Engineer: The target is a helix-turn-helix transcriptional regulator from Staphylococcus, and the site lies along its C-terminal helices. The binder is a 92-residue minibinder.

Target sequence: MDLGKNIKFMRKRRGFTQVELSNKTGISAQAISNIERSYSKATQPQLESLSNALNCKISDLIVDDKEVDYEKIMFSDKKAFDALPLEDRMRILERLQEQADFMIERAKKQ

Starting binder sequence: SAEERLARAVGRVEALLERLDRAAERLPYTEREEQLVGYARFFASMVGTILEESRRAGEPLSPDQVRRLRSLVRFGAAAARLVRELMRRRAQ

Predicted starting complex, target first:
């Protein structure tokens, strides 16, 4: 999942329109639309403003994490997972932790 | 040892999950609670498997590996404790 799709996903989960996010960040609504559609890249200051307004970490916006059905992966490929080299297994678990950490932090702030 | 302490931490997460599953027989998990329990269970199981492999091979994990696994276990424990709190609030 690319940056623009992550920003759009997070905006919709907060219930913000592009205009409302524009007001909260100081980024024009047109620039937000272009970033969400992947027509332009967000600058580092824009990423900071977006993460603050969306109440998330910048890493939550830039990680290539699609809406992945981790339960399906975990239960249907456990034997394949266990066969991976140790470092690969640890890296996968750390990625899953990052995604789930975002979910927990969001729940705490609501 | 550090690995033995980590194994005990895994066991504590598993024990808490067992108690939550018993409570869920009477007060079923919400969708969010089920997802969090799933993460806690998976992380505890995977770290437990890694620790058992290390023990069987006689090859101790590096300090960096132990630190990373401890972070994963702590996450699993936090998720399980959050489910416990959420269920407790719903039971009142």

How do they meet?

Analyst: The binder's second and third helices lie against a nonpolar stretch of the target, including Met74, Phe81, Leu93, Leu96 and Ile104, with charged residues alongside. Every complex here is a model, and every binding outcome is a prediction drawn from it, not a measurement.

Engineer: Call the best binder at any point the parent sequence. What happens with threonine in place of Phe43 and valine in place of Leu72?

Analyst: The mutant is predicted to bind about as well, so the parent sequence stays. Phe43 rests against target Leu93, Leu96 and Gln97, whereas threonine only grazes Leu93. Val72 still meets target Leu93, Glu94 and Gln97. New packing by binder Tyr39 and Phe42 may offset the loss.

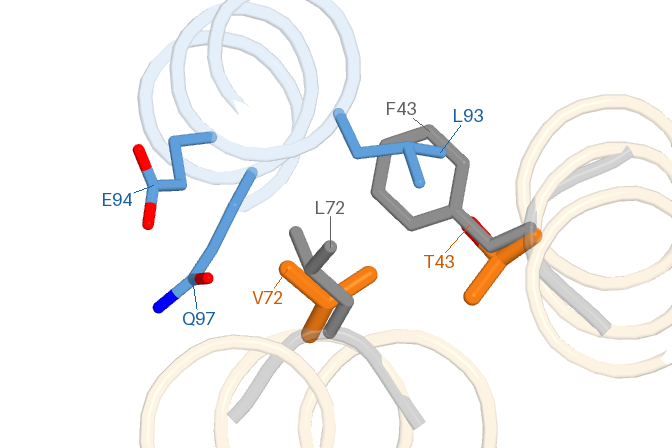
Threonine in place of Phe43 and valine in place of Leu72 near target Leu93, Glu94 and Gln97, with old side chains gray and overlaid on the new pose, new ones orange and target residues blue. Only one of the repeated predictions is pictured each time, with dashes for its possible hydrogen bonds; the text goes by what most predictions agree on, which may be fewer bonds.

Engineer: And tyrosine in place of Met46, with methionine in place of Ile50?

Analyst: That is expected to be a weaker binder. In the second helix, Met46 contacts target Lys78, Phe81 and Leu93, and Ile50 contacts target Leu86. The mutant cannot be placed reliably, so crowding by tyrosine is only a guess.

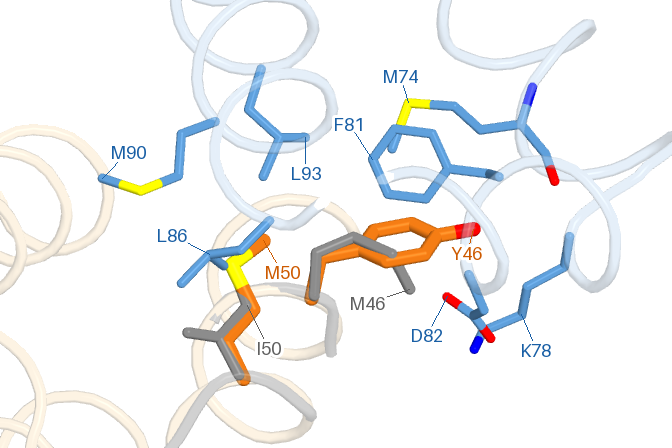
Tyrosine in place of Met46 and methionine in place of Ile50, with target Lys78, Phe81, Leu86 and Leu93.

Engineer: What about lysine in place of Glu53 and glycine in place of Gln65?

Analyst: This mutant is predicted to bind worse. Glu53 forms a salt bridge with target Arg89, and Gln65 lies against target Met90. Lysine could repel the arginine, while glycine removes a side chain and may loosen the third helix, but the new pose is too uncertain to tell.

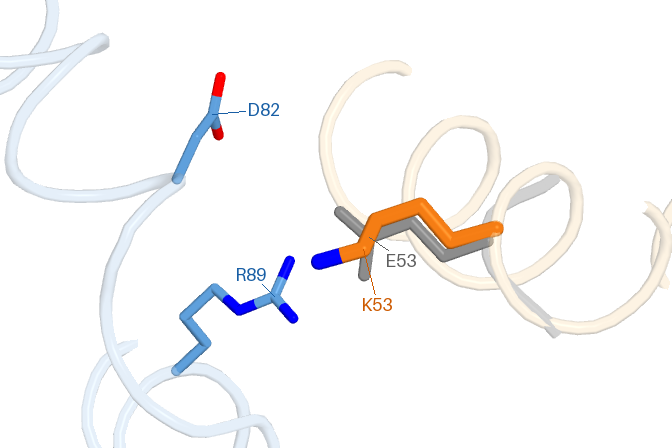
Lysine in place of Glu53, overlaid on the earlier pose beside target Asp82 and Arg89.

Engineer: How does isoleucine in place of Ala79 fare?

Analyst: Predicted binding hardly changes. The larger third-helix side chain turns a glancing contact with target Ile104 into real packing, but binder Leu36 loses that same partner, perhaps an even trade.

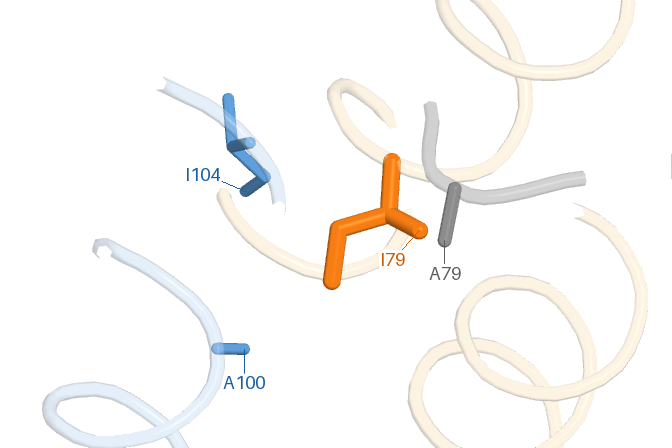
Isoleucine in place of Ala79, with target Ala100 and Ile104.

Engineer: And serine in place of Met46?

Analyst: It is expected to be a far stronger binder and becomes the parent sequence. Serine keeps the contact with target Leu93 and gives up Lys78 and Phe81, which now meet binder Phe42. A small residue here seems to let that ring settle in, which also fits the poor result for the mutant containing Tyr46.

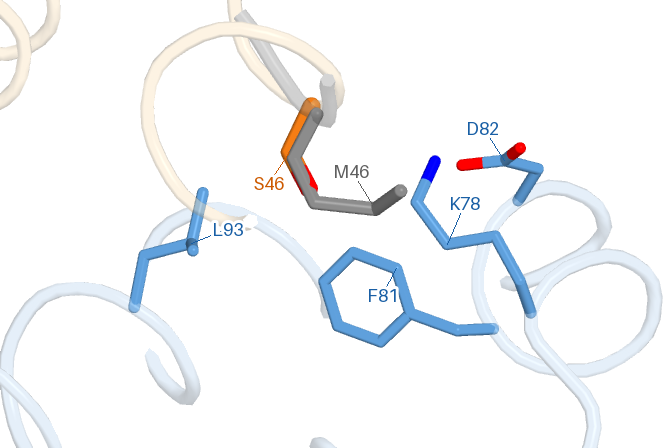
Serine in place of Met46, with target Lys78, Phe81, Asp82 and Leu93.

Engineer: With Ser46 carried forward, what does glutamine in place of Arg32 do?

Analyst: The mutant is predicted to bind much the same and is not kept. Arg32, in the second helix, contacts target Ala107 and hydrogen-bonds to Gln110 at the target's very end. Glutamine retains only Ala107, suggesting that the bond adds little.

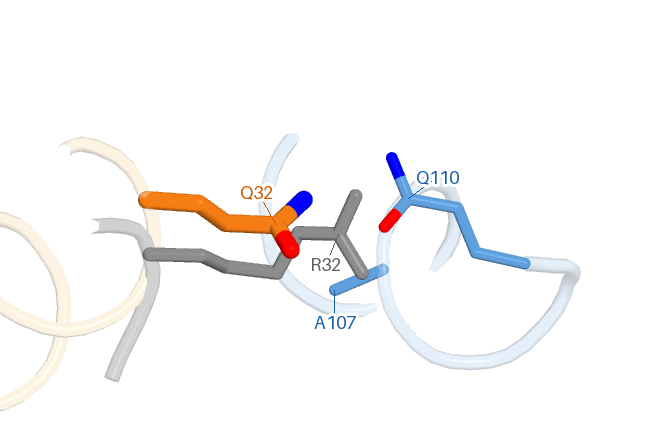
Glutamine in place of Arg32, with target Ala107 and Gln110.

Engineer: What about methionine in place of Ser45 and aspartate in place of binder Leu86?

Analyst: Neither stronger nor weaker binding is expected. Position 45 trades a hydrogen bond to target Lys78 for packing against it. Binder Leu86 only brushes target Ala107, so aspartate's lack of a steady contact probably costs little.

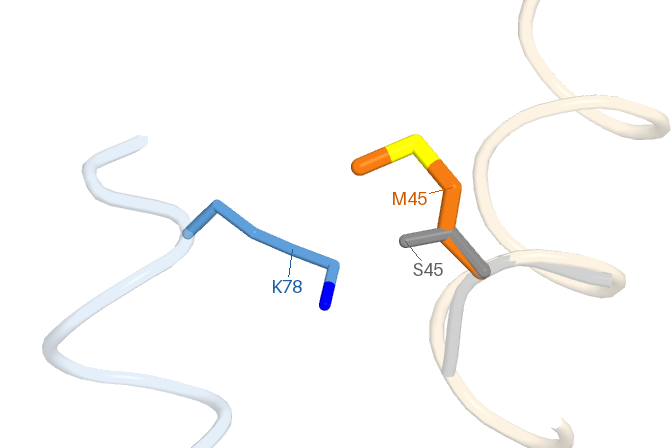
Methionine in place of Ser45, with target Lys78.

Engineer: And valine in place of Phe42?

Analyst: That is predicted to bind worse. From the second helix, the ring reaches target Met74, Lys78, Phe81, Leu93 and Leu96. Valine reaches only target Met74 and Phe75. It is nonpolar too, but apparently too short to fill the space.

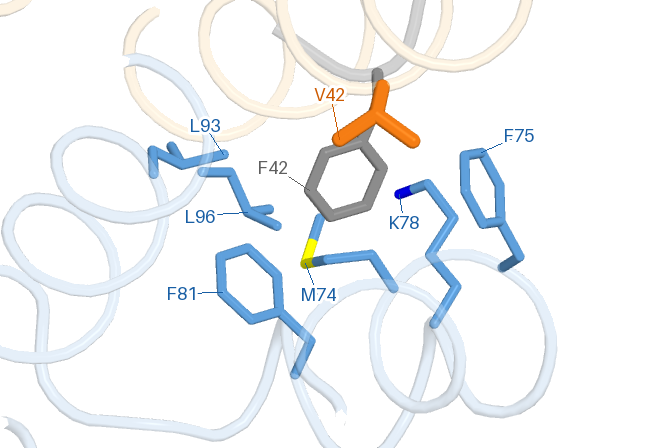
Valine in place of Phe42, with target Met74, Phe75, Lys78, Phe81, Leu93 and Leu96.

Engineer: How about lysine in place of Arg32?

Analyst: Expected binding stays level. Lysine preserves the charge but leaves target Ala107 and only skims Gln110, again suggesting a tolerant position.

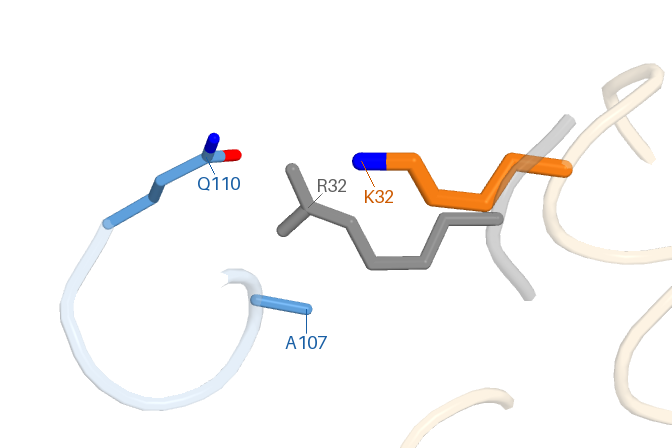
Lysine in place of Arg32, with target Ala107 and Gln110.

Engineer: What follows from glycine in place of Phe42 and glutamate in place of Arg68?

Analyst: A far weaker binder is expected. Glycine loses the ring's packing and scarcely reaches target Met74 and Phe75. In the third helix, Glu68 still meets target Met90 but loses arginine's salt bridges to target Glu87 and Glu94. Both losses plausibly matter, though their shares cannot be separated.

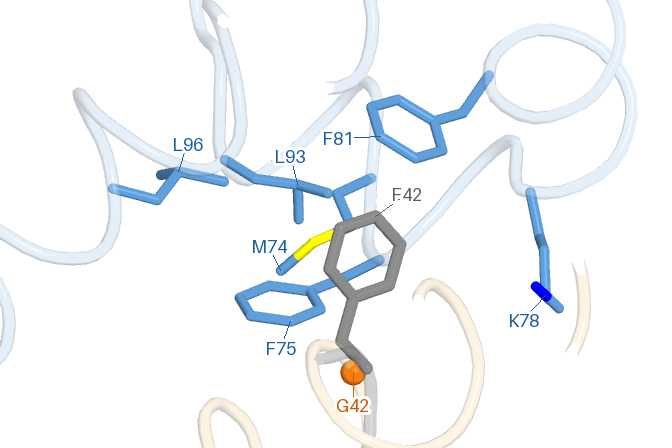
Glycine in place of Phe42, with target Met74, Phe75, Phe81 and Leu93.

Engineer: And tyrosine in place of Gln35, with alanine in place of Phe42?

Analyst: This mutant is predicted to bind far worse. Tyr35 keeps the contact with target Met103 and adds target Lys12 and a hydrogen bond to Glu71. However, Ala42 meets only target Met74 and Phe75, and the binder shifts position. The valine result makes the missing ring a likely cause, although tyrosine may contribute.

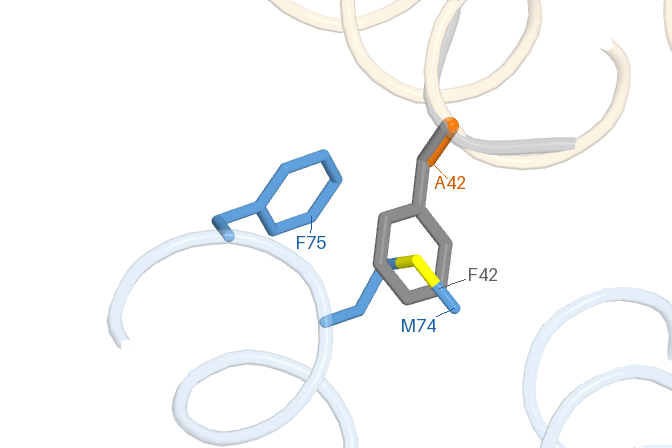
Alanine in place of Phe42 near target Met74 and Phe75, with the old binder overlaid on the new pose.

Engineer: What about leucine in place of Ser71 and histidine in place of binder Phe75?

Analyst: It is predicted to bind about equally well, leaving the parent sequence unchanged. Either residue at position 71 only grazes target Gln97. Histidine keeps Gln97 but exchanges packing against target Ala100 and Ile104 for a hydrogen bond to Asp101, so a polar contact may compensate here.

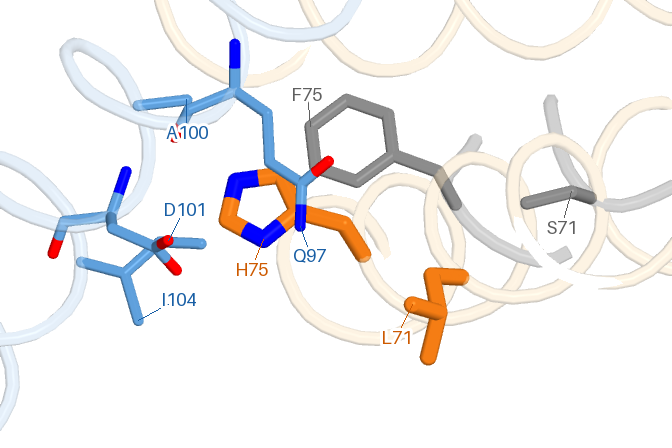
Leucine in place of Ser71 and histidine in place of Phe75, with target Gln97, Ala100, Asp101 and Ile104.

Engineer: And glutamine in place of Arg32, together with tyrosine in place of Thr49?

Analyst: The mutant is predicted to bind better, and both mutations enter the parent sequence. Thr49, in the second helix, makes only faint contact with target Lys78, Asp82 and Arg89, whereas tyrosine lies against Asp82. Gln32 loses the bond to target Gln110. Since that mutation alone makes little difference, tyrosine's longer reach probably supplies the gain.

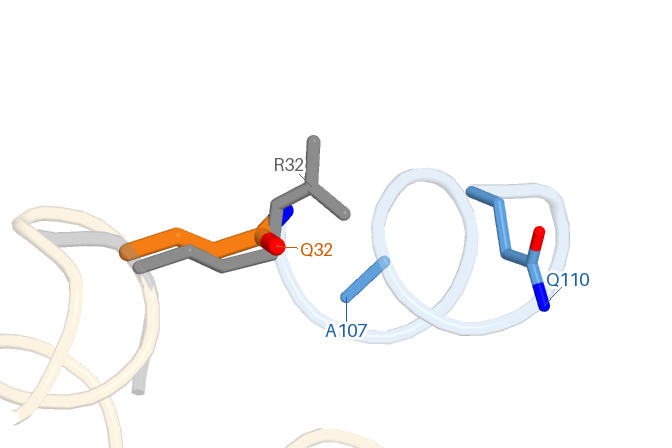
Glutamine in place of Arg32, with target Ala107 and Gln110.

Engineer: From there, what happens with glutamine in place of Ile50 and valine in place of Leu82?

Analyst: That is expected to be a far weaker binder. Gln50 still contacts target Leu86 and adds a hydrogen bond to Arg89. In the third helix, Val82 keeps target Lys108 but loses Ile104 and Ala107. Hydrogen bonds from binder Ser45 and Ser71 also disappear. A polar group beside the target's leucine, reduced packing, or both could be responsible.

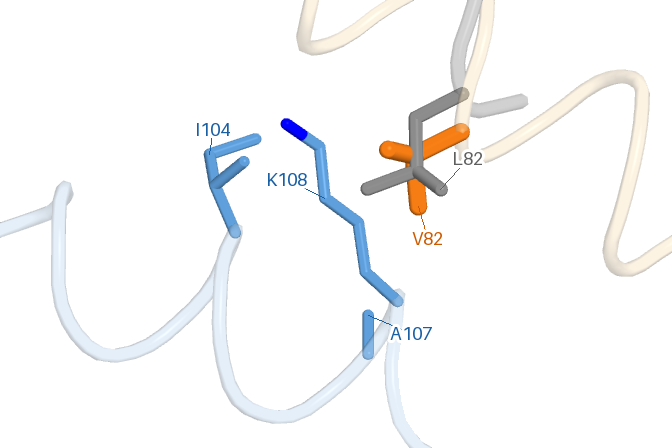
Valine in place of Leu82, with target Ile104, Ala107 and Lys108.

Engineer: How about arginine in place of Glu53 and asparagine in place of Ser71?

Analyst: Binding is predicted to be far worse. The salt bridge to target Arg89 gives way to neighboring positive charges, and position 71 loses its hydrogen bond to target Gln97. Repulsion would also fit the Lys53 mutant, though neither charge reversal occurs alone.

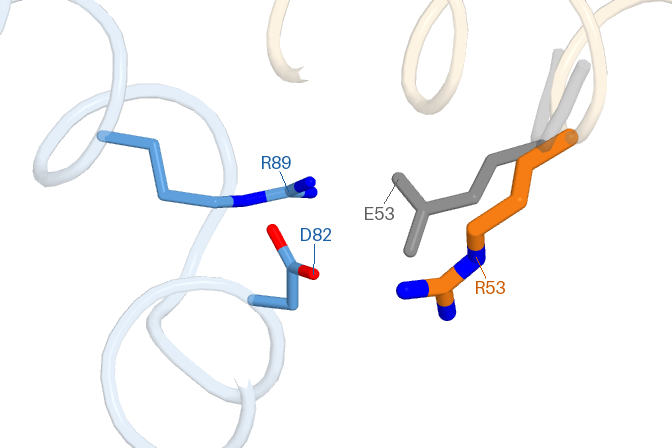
Arginine in place of Glu53, with target Asp82 and Arg89.

Engineer: And methionine in place of Leu82?

Analyst: It is expected to bind about as well as the parent sequence, which stays. Methionine holds target Ala107 and Lys108 but loses Ile104. Losing that contact alone therefore seems insufficient to explain the mutant containing Val82.

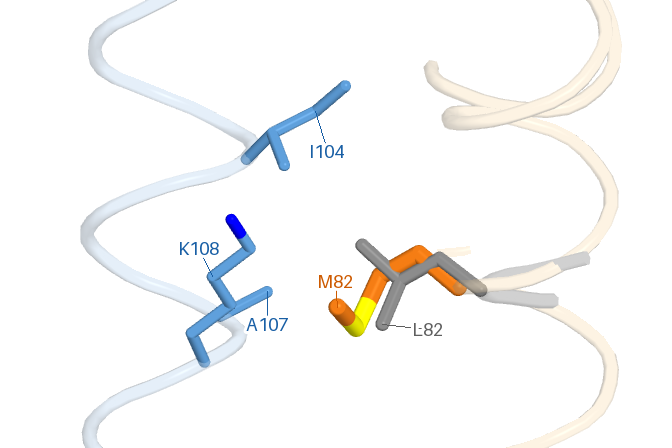
Methionine in place of Leu82, with target Ile104, Ala107 and Lys108.

Engineer: What about alanine in place of Leu72 and lysine in place of binder Phe75?

Analyst: This is expected to be a stronger binder, and both mutations are kept. Position 72 gives up target Leu93 and Glu94 and meets Gln97 instead. Lys75 loses target Ile104 but still lies along Gln97 and Ala100, and forms a salt bridge with Asp101. That pairing may explain the gain, but neither mutation is isolated.

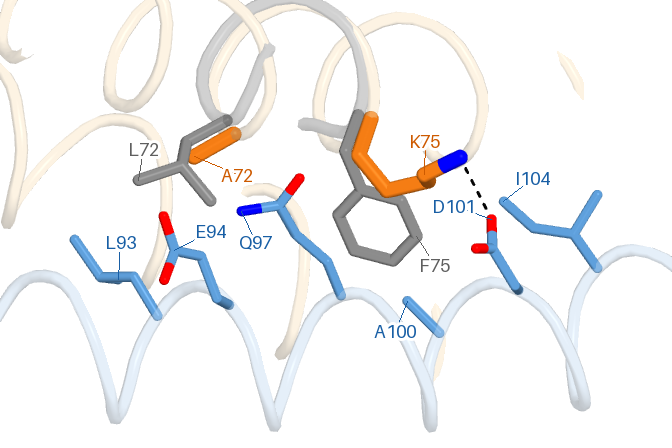
Alanine in place of Leu72 and lysine in place of Phe75, with target Leu93, Gln97, Ala100 and Asp101.

Engineer: Which sequence ranks best overall?

Analyst: The one carrying Gln32, Ser46, Tyr49, Ala72 and Lys75. It is predicted to bind far better than the start, with a confidently modeled interface.

Its sequence is: SAEERLARAVGRVEALLERLDRAAERLPYTEQEEQLVGYARFFASSVGYILEESRRAGEPLSPDQVRRLRSAVRKGAAAARLVRELMRRRAQ

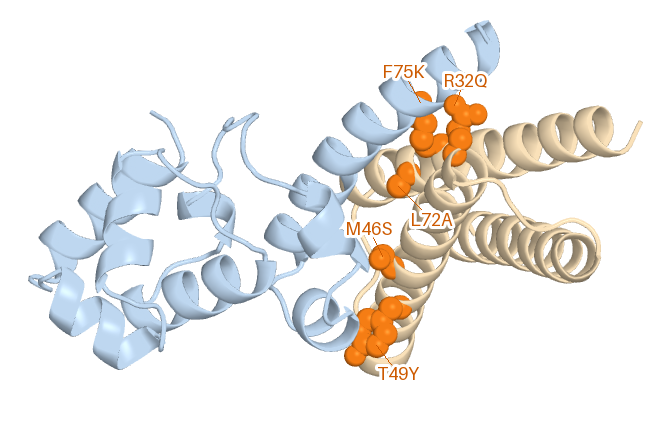
The whole final complex, with the target pale blue, the binder pale orange and side chains that differ from the start as orange spheres.

Engineer: So what does this target want from a binder?

Analyst: The predictions favor a large aromatic residue at binder position 42, against target Met74, Phe81, Leu93 and Leu96, with a small neighbor such as serine at 46. Binder Tyr39, Phe43 and Ile50 extend the packing, and tyrosine at 49 appears useful for reaching target Asp82.

Around that core, they favor complementary charges: binder Glu53 for target Arg89, binder Arg68 for target Glu87 and Glu94, and binder Lys75, accompanied by Ala72, for target Asp101. Binder positions 32 and 79 tolerate the substitutions seen here.

The clearest things to avoid are a smaller residue at 42 and bulk at 46. On the less direct evidence of paired mutations, the predictions also disfavor reversing the charge at 53 or 68, and combining a polar residue at 50 with a shorter one at 82.